Side-chain replacements in a minibinder against magnesium-dependent phosphatase-1

The target is magnesium-dependent phosphatase-1 from a yeast of the CUG-Ser1 clade, and the binder is an 88-residue miniprotein.

Target sequence: MSNNSAYPTAVVFDLDYTLWPCWCDTHISPPLKSLSHNQVVDSSGTKLSFYPHVESIILELVASNVTIIAASRTATPQVAKKLLTLLHINNKSAIHYFDALEWGQGSKTKHIKLAAKQLGLLKELEQGEFILFDDELRNRDVASVNCHFVHVPNESLGLTKTIFDKGLQSWRGKQNKQKGNSQTSDVYNDYYRT

Starting design: SKYDERADIIKKVKMILAFVAQNQGNLLALLRASPKGRQLIDDMEDVLSEFIRAVAKNPTPENRELIKQAKQALFEAKKVQKELDKLQ

In silico complex, binder last:
């Protein structure tokens, strides 16, 4: 039984500096126009595309039946949604690949719990079946709701295939230890800490 | 409700803008030295983001300028957050 090919039930992506190289609330001046399937422009002439590896990563997750979630604290969710609508993955609007979009202030833990509840995946979240890719280290606190955190450290490169593969392997290693080390129920739950 | 939450947010934004202006060019150093600096910058980001989300949909001439200033302050706050994160 090989776990080296396992995928989580869900992957959560931050947007700004994870999937595209900007903060869309501060650097983008609507309205947006499509220049091509892979490029949009704002009213000030600022051009934006996904980072180069994003398309292949999302298509890999789709092929593996992974639930895909966006979670962003952006002050302008309408801009982020429009970017996802105008940019394309495999000749389809990128927004169609996301099973949930979570917005607003507050912690990524709140966003992830809301998405899991909406999608009926709370049990899978508790089982460690979620990974978050995010450029901000402050969001490491998602480990408190059993979400595996993977840092996207380079604003110039964003989410790369290398970061994605290492994050997936790190998650697989964590899941293998849980299966190999214990057959007894482990009370690993943030709920008991309150 | 007797009280207007939008007016309260605008007041908080104006206070943040004054604070940023008073500490222009020195904000990172000030907040890095403060034991609560990370919490302060996170709170500023939250207030500025809430204002932009809540008010920018119905701009007036006064609000248009305030929105521009809030976005610039939010940009500076995000830069400071990024630099503080690098110190971990």
């Amino acid at each position: 039984m090989s776990n080296n090919s396992a995928y989580p039930t869900a992957v959560v992506f931050d947007l700004d500096y994870t999937l595209w190289p900007c903060w869309c609330d501060t650097h983008i001046s609507p309205p947006l126009k499509s220049l091509s399937h892979n490029q949009v422009v704002d009213s000030s002439g600022t051009k934006l595309s996904f980072y180069p590896h994003v398309e292949s990563i999302i298509l890999e997750l789709v092929a593996s039946n992974v639930t895909i979630i966006a979670a962003s604290r952006t002050a302008t969710p309408q801009v982020a949604k429009k970017l996802l609508t105008l940019l394309h993955i495999n000749n389809k609007s990128a927004i169609h690949y996301f099973d949930a979009l979570e917005w607003g202030q507050g912690s990524k833990t709140k966003h992830i719990k809301l998405a899991a509840k909406q999608l009926g995946l709370l049990k899978e979240l508790e089982q460690g079946e979620f990974i978050l890719f995010d450029d901000e280290l402050r969001n490491r606190d998602v480990a408190s709701v059993n979400c595996h955190f993977v840092h996207v450290p380079n604003e110039s490169l964003g989410l790369t295939k290398t970061i994605f593969d290492k994050g997936l392997q790190s998650w697989r290693g964590k899941q293998n230890k849980q299966k190999g080390n214990s057959q007894t129920s482990d009370v690993y739950n943030d709920y008991y800490r309150t | 409700s007797k009280y207007d939450e939008r007016a309260d947010i605008i007041k908080k934004v104006k206070m943040i803008l004054a604070f940023v202006a008073q500490n222009q060019g020195n904000l990172l150093a000030l907040l890095r030295a403060s034991p609560k600096g990370r919490q302060l910058i996170d709170d500023m980001e939250d207030v500025l983001s809430e204002f932009i989300r809540a008010v920018a949909k119905n701009p007036t001439p006064e609000n248009r300028e305030l929105i521009k200033q809030a976005k610039q302050a939010l940009f500076e706050a995000k830069k400071v957050q990024k630099e503080l994160d690098k110190l971990q």

The site consists mostly of loops. The binder's third helix lies against target T74, A75, G104, Q105 and R138, while its fourth meets target W23, D25, T26, H27, D135 and E155. All structures and binding effects described here are predicted by computation, and none is measured in the laboratory. Each trial makes its replacements in the binder and is compared with the running best, initially the starting design.

(1) Introduced into this binder, K57→N/F75→H is a predicted improvement for binding. On the fourth helix, histidine keeps the phenylalanine's packing against target W23, T26 and H27 while offering a more polar ring. Binder loop residue 57, previously without a steady contact, now grazes target Q78. Elsewhere, binder Q81 gains packing on target R138 and binder K82 loses packing on target E155. Neither replacement can be credited alone, and the pair becomes the running best.

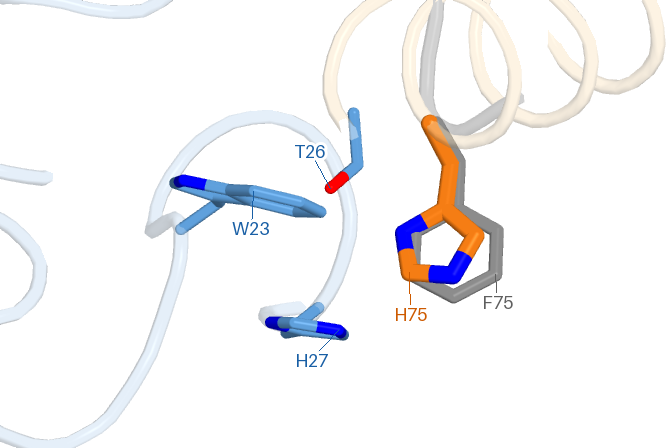
F75→H beside target W23, T26 and H27, with the old side chain gray, the new one orange and target residues blue. Only one of the repeated predictions is pictured each time, with dashes for its possible hydrogen bonds; the text goes by what most predictions agree on, which may be fewer bonds.

(2) R53→D/K78→M/Q88→W appears, in the prediction, to impair binding severely. Originally, R53 hydrogen-bonds to the backbone of target T74 and rests on G104, K78 lies against target W23 and forms a salt bridge with D25, and Q88 hydrogen-bonds to target R140. The variant cannot be placed reliably on the target, so its contacts are unknown and the cause cannot be assigned.

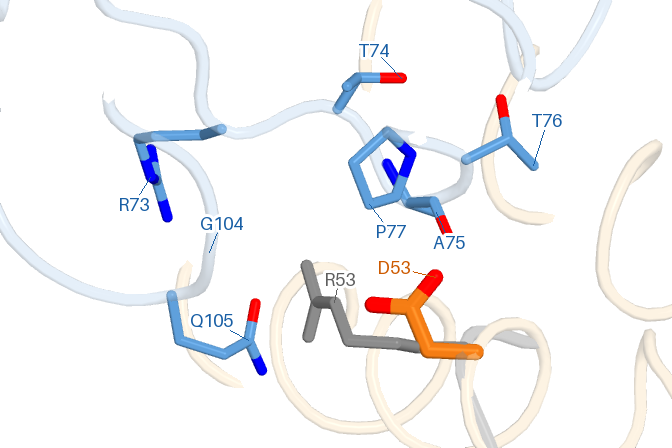
R53→D, laid onto the earlier design's pose, with target R73 to P77, G104 and Q105.

(3) E50→K is likely, relative to the running best, to be neutral for binding. The glutamate on the third helix only brushes target Q105, and the lysine makes no lasting contact. So marginal a position apparently tolerates charge reversal.

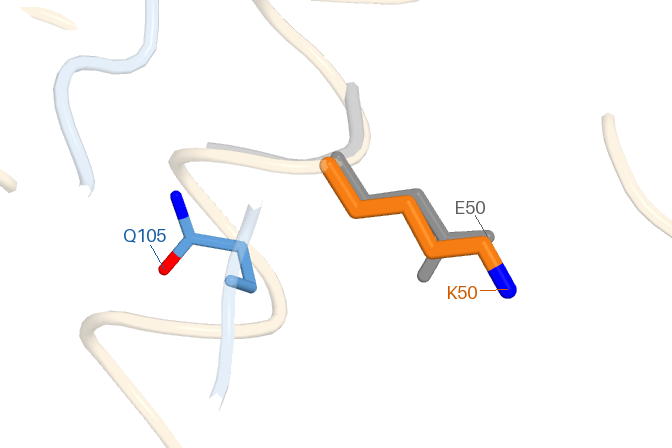
E50→K near target Q105.

(4) If Q81→V/Q88→N is made, the binder is expected to bind about equally well. Valine gives up the packing on target R138, and the shorter asparagine at the binder's C-terminus loses the hydrogen bond to target R140. Binder R38 also comes close to the like charge of target R138. Neither lost contact seems essential.

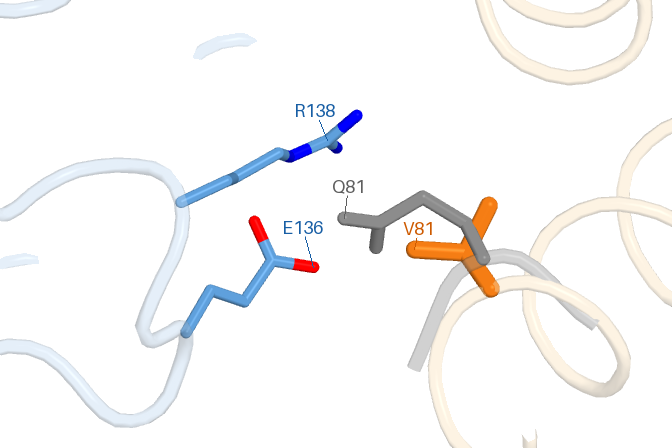
Q81→V with target E136 and R138.

(5) The mutant R53→K/P59→D has its predicted binding preserved. Lysine loses the arginine's hydrogen bond to the target T74 backbone and only skims target A75, G104 and Q105, while binder S49 gains packing on Q105. Binder loop position 59 has no steady contact in either form. The arginine's bond therefore looks dispensable.

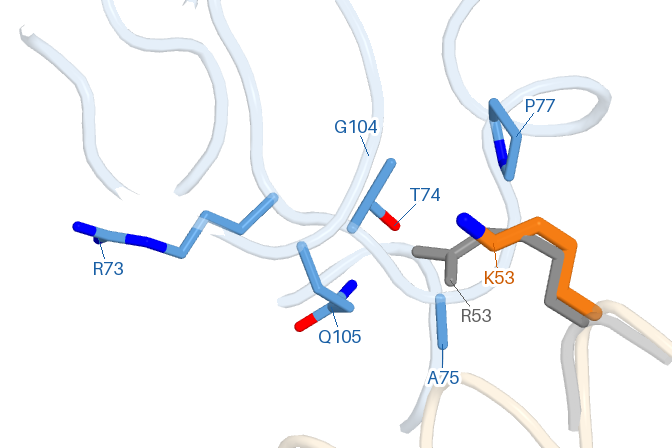
R53→K with target R73, T74, A75, P77, G104 and Q105.

(6) What E45→A/I52→T produces in the model is weaker binding. Alanine removes a salt bridge to target R138, although binder D46 forms one instead, and binder Q81 loses its packing there. Threonine still touches target A75, but is smaller and more polar than isoleucine. Poorer nonpolar cover of that alanine is a plausible cause, though the two replacements are not separated.

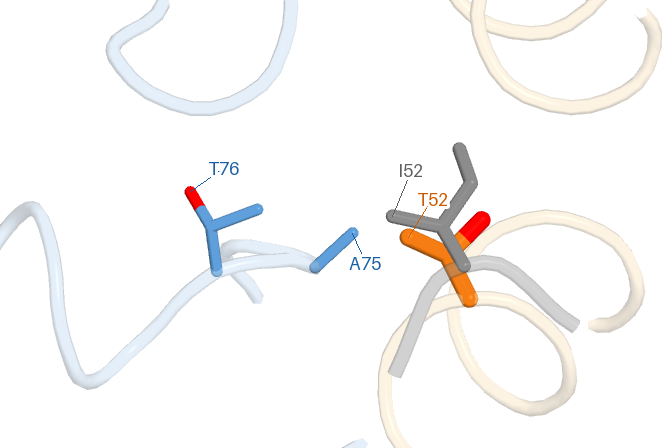
I52→T with target A75 and T76.

(7) Introduced alone, K82→R is a predicted gain for binding. The lysine, on the fourth helix, packs on target W23 and forms salt bridges with D135 and E155. Arginine loses the D135 bridge but keeps that to E155, and packs against target Y17, W23 and E155. Its broad, flat guanidinium group probably suits this mixed aromatic and acidic patch. Binder K86 also gains a bridge to target E155, while binder Q81 leaves target R138. This variant becomes the running best.

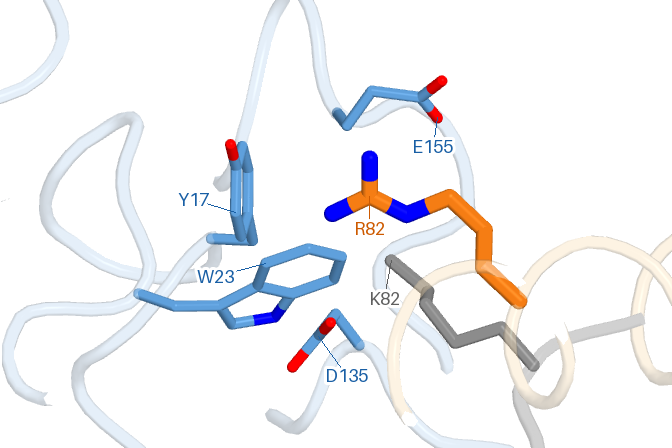
K82→R among target Y17, W23, D135 and E155.

(8) R53→Q appears to have little effect on predicted binding. In the running best, the arginine hydrogen-bonds to the backbone of target R73 and T74 and packs on G104 and Q105. Glutamine instead rests on target P77 and hydrogen-bonds to Q105, which binder S49 now also touches. These alternative contacts seem to serve as well.

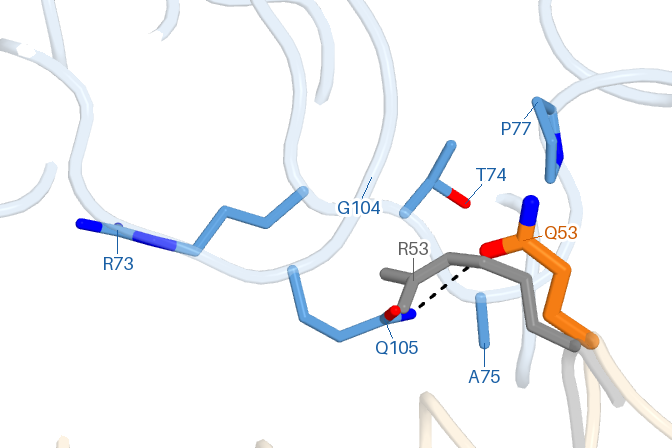
R53→Q with target R73, T74, A75, P77, G104 and Q105.

(9) R53→E/K78→R is predicted to be neutral relative to the running best. Glutamate trades the arginine's backbone bonds for packing on target A75 and a hydrogen bond to Q105. Binder D46, S49 and N57 gain contacts with target R138, Q105 and Q78, respectively. At binder position 78, arginine retains both the packing on target W23 and the salt bridge with D25, as suits another long, positive side chain.

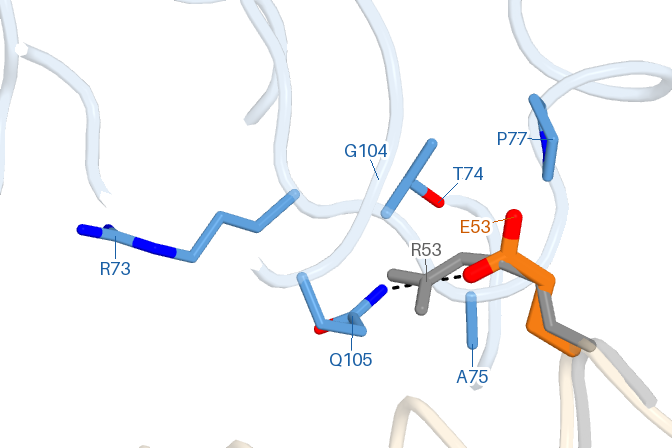
R53→E with target R73, T74, A75, P77, G104 and Q105.

(10) If L74→T/D85→N is made, the binder is expected to bind far worse. Both positions lie on the fourth helix. Threonine still packs on target T26, as leucine does, and asparagine loses only the aspartate's faint contacts with target E136 and L137. The contacts do not explain so large a loss, although reduced nonpolar bulk at binder position 74 may contribute.

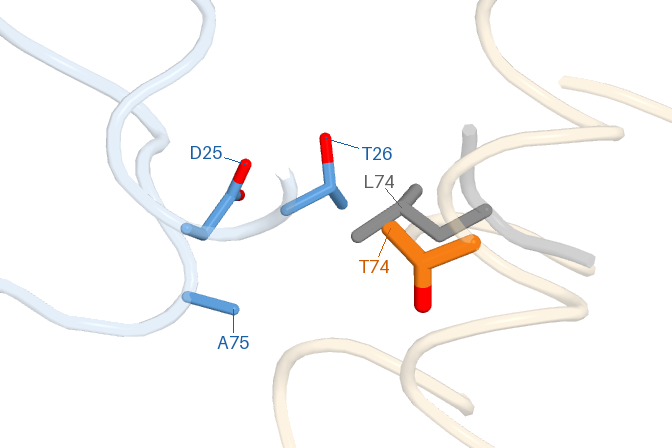
L74→T with target D25, T26 and A75.

(11) In the mutant D46→T, computed binding is essentially unchanged. Threonine packs on target Q105 as the aspartate does, and binder S49 joins it. Binder R53 loses its bond to the target R73 backbone and its packing on G104. The charge at binder position 46 seems unnecessary.

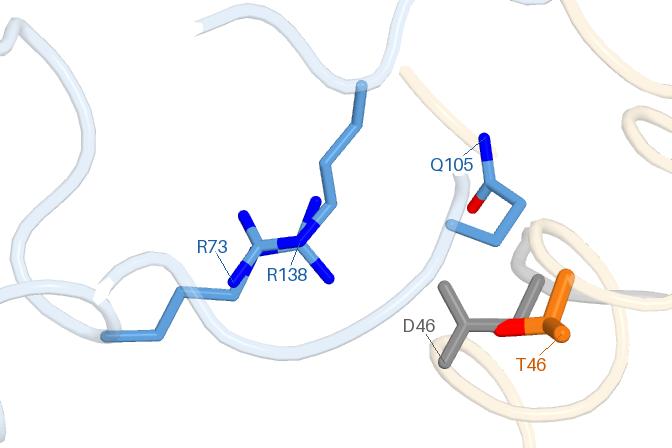
D46→T with target R73, Q105 and R138.

(12) What D42→T/R82→T produces is largely unaltered predicted binding. At position 42, a hydrogen bond replaces the salt bridge and packing with target R138. At position 82, threonine loses target Y17 and E155 and scarcely reaches W23. New contacts may compensate: binder K78 packs on target T26, binder Q81 on target R138, and binder D85 hydrogen-bonds to the target L137 backbone.

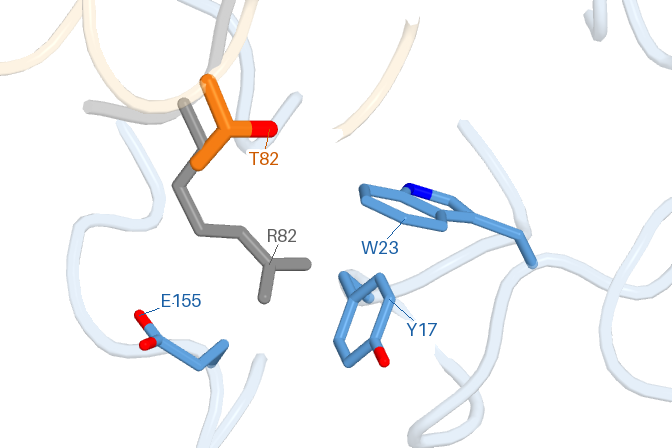
R82→T with target Y17, W23 and E155.

(13) Introduced into this binder, D42→E/E50→R is a neutral change for modelled binding. Despite keeping the charge, glutamate loses the aspartate's salt bridge and only grazes target R138. Arginine turns a faint contact with target Q105 into packing. The effects may cancel, or both may be small.

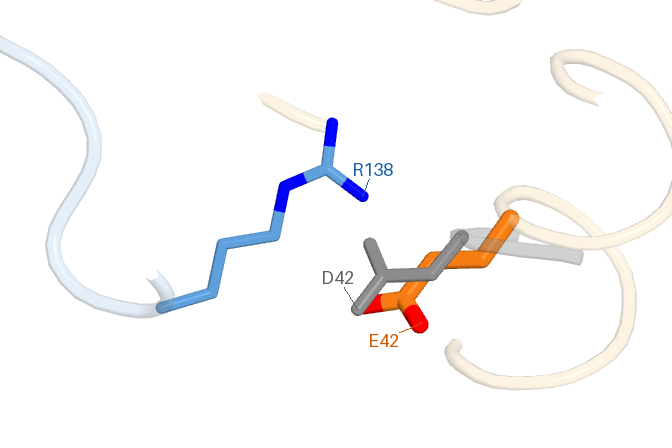
D42→E beside target R138.

(14) K78→Q appears to impair predicted binding severely. The lysine lays its aliphatic stem on target W23 and pairs its charge with D25, whereas the glutamine variant yields no dependable binding arrangement. Since the variant carrying arginine here holds up, and that carrying methionine does not, a long, positive side chain is probably required.

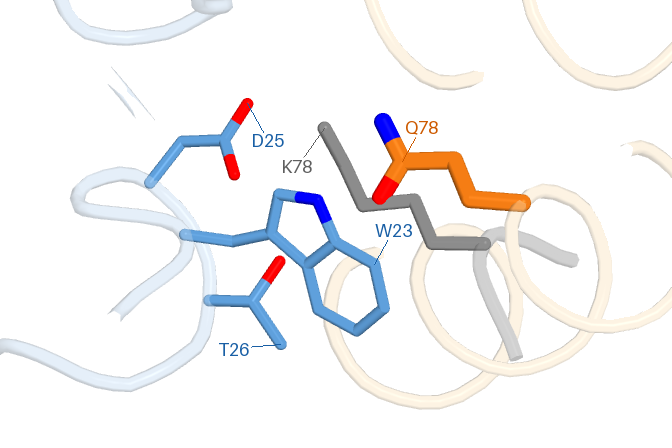
K78→Q with target W23, D25 and T26.

(15) K71→Q/L74→N is likely to be strongly detrimental to predicted binding. The lysine only skirts target D25, T26 and T76, and glutamine keeps slight contact with D25 and T26. Asparagine loses the leucine's packing on T26 and merely brushes D25. Binder H75 also loses a hydrogen bond to target T26, while binder Q88 gains packing on target L137. Weakened contact around T26 is a likely cause, though neither replacement is isolated.

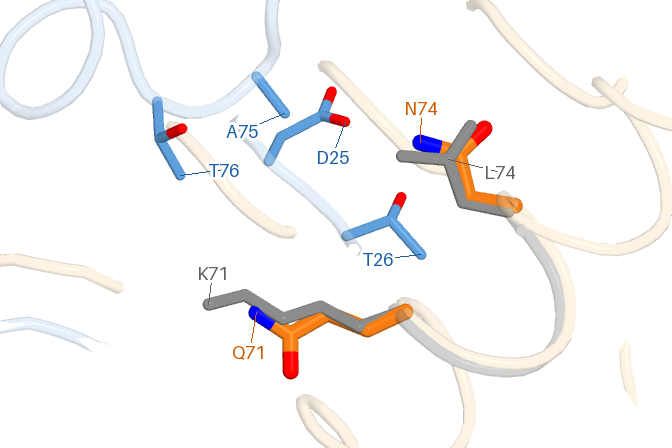
K71→Q/L74→N with target D25, T26, A75 and T76.

(16) If L74→F is made, the binder is expected to bind much worse. Leucine packs on target T26, but with phenylalanine no credible complex is modelled. Hydrophobicity alone is thus insufficient. Together with the threonine and asparagine variants, this suggests that the position needs leucine's particular size and shape.

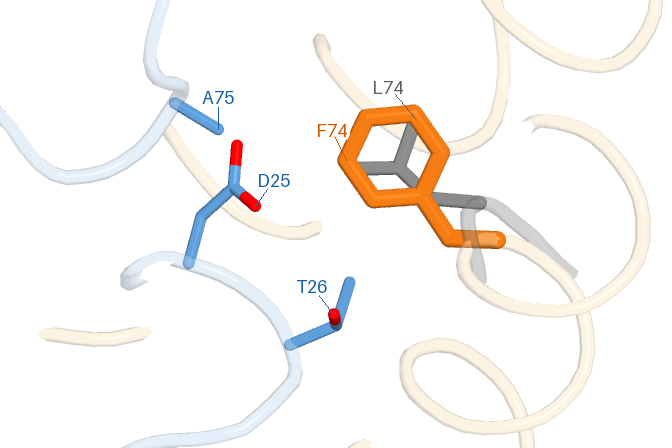
L74→F with target D25, T26 and A75.

(17) In the mutant E45→Q/H75→L/A77→L, predicted binding is enhanced. Glutamine gives up the salt bridge with target R138 but also removes a negative charge close to target E136. Leucine at binder position 75 keeps the packing on target W23, T26 and H27 without the histidine's hydrogen bond to T26. Binder residue 77 has no steady target contact before or after. Binder Q81 regains target R138 and binder D85 bonds to the target L137 backbone, while binder R82 loses its bridge to target E155. Less repulsion and better nonpolar packing are both possible explanations, and all three replacements are carried forward.

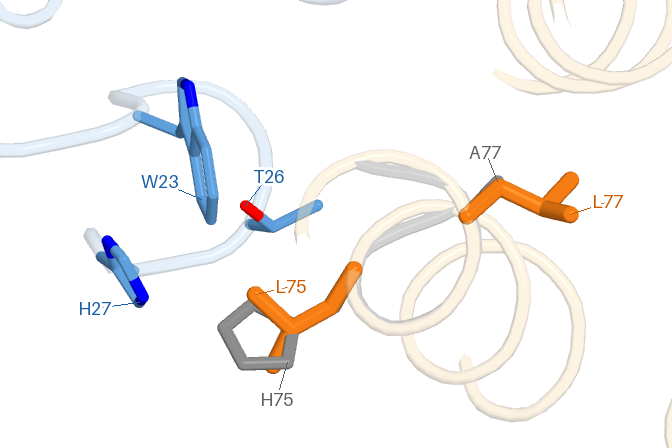
H75→L/A77→L with target W23, T26 and H27.

The best design overall is that of trial 17, which carries E45→Q, K57→N, F75→L, A77→L and K82→R relative to the start. Its interface is modelled with confidence, and its predicted binding is far better than that of the starting design.

Final design: SKYDERADIIKKVKMILAFVAQNQGNLLALLRASPKGRQLIDDMQDVLSEFIRAVANNPTPENRELIKQAKQALLELKKVQRELDKLQ

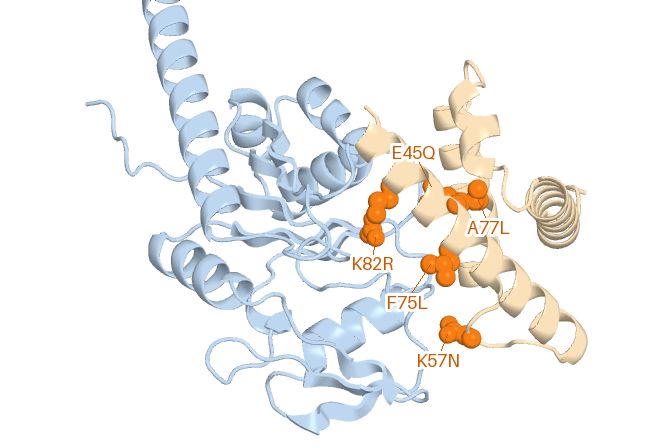
The final complex, with the target pale blue, the binder pale orange and side chains that differ from the start as orange spheres.

The predictions favor an interface anchored by the binder's fourth helix on target W23, D25 and T26. They call for leucine at binder position 74 and a long, positive side chain, lysine or arginine, at 78. Position 75 covers target W23, T26 and H27 with either a ring or leucine, the latter appearing in the best design. At 82, arginine is preferred to lysine against target Y17, W23 and E155, although threonine is tolerated alongside D42→T.

The third helix is more forgiving. Binder positions 46, 50 and 53, near target Q105, accept varied polar side chains, and no single salt bridge to target R138 appears indispensable. Isoleucine at 52, against target A75, is prudent to keep. The changes to avoid are chiefly a loss of positive charge at 78 and either a small polar or a bulky aromatic residue at 74.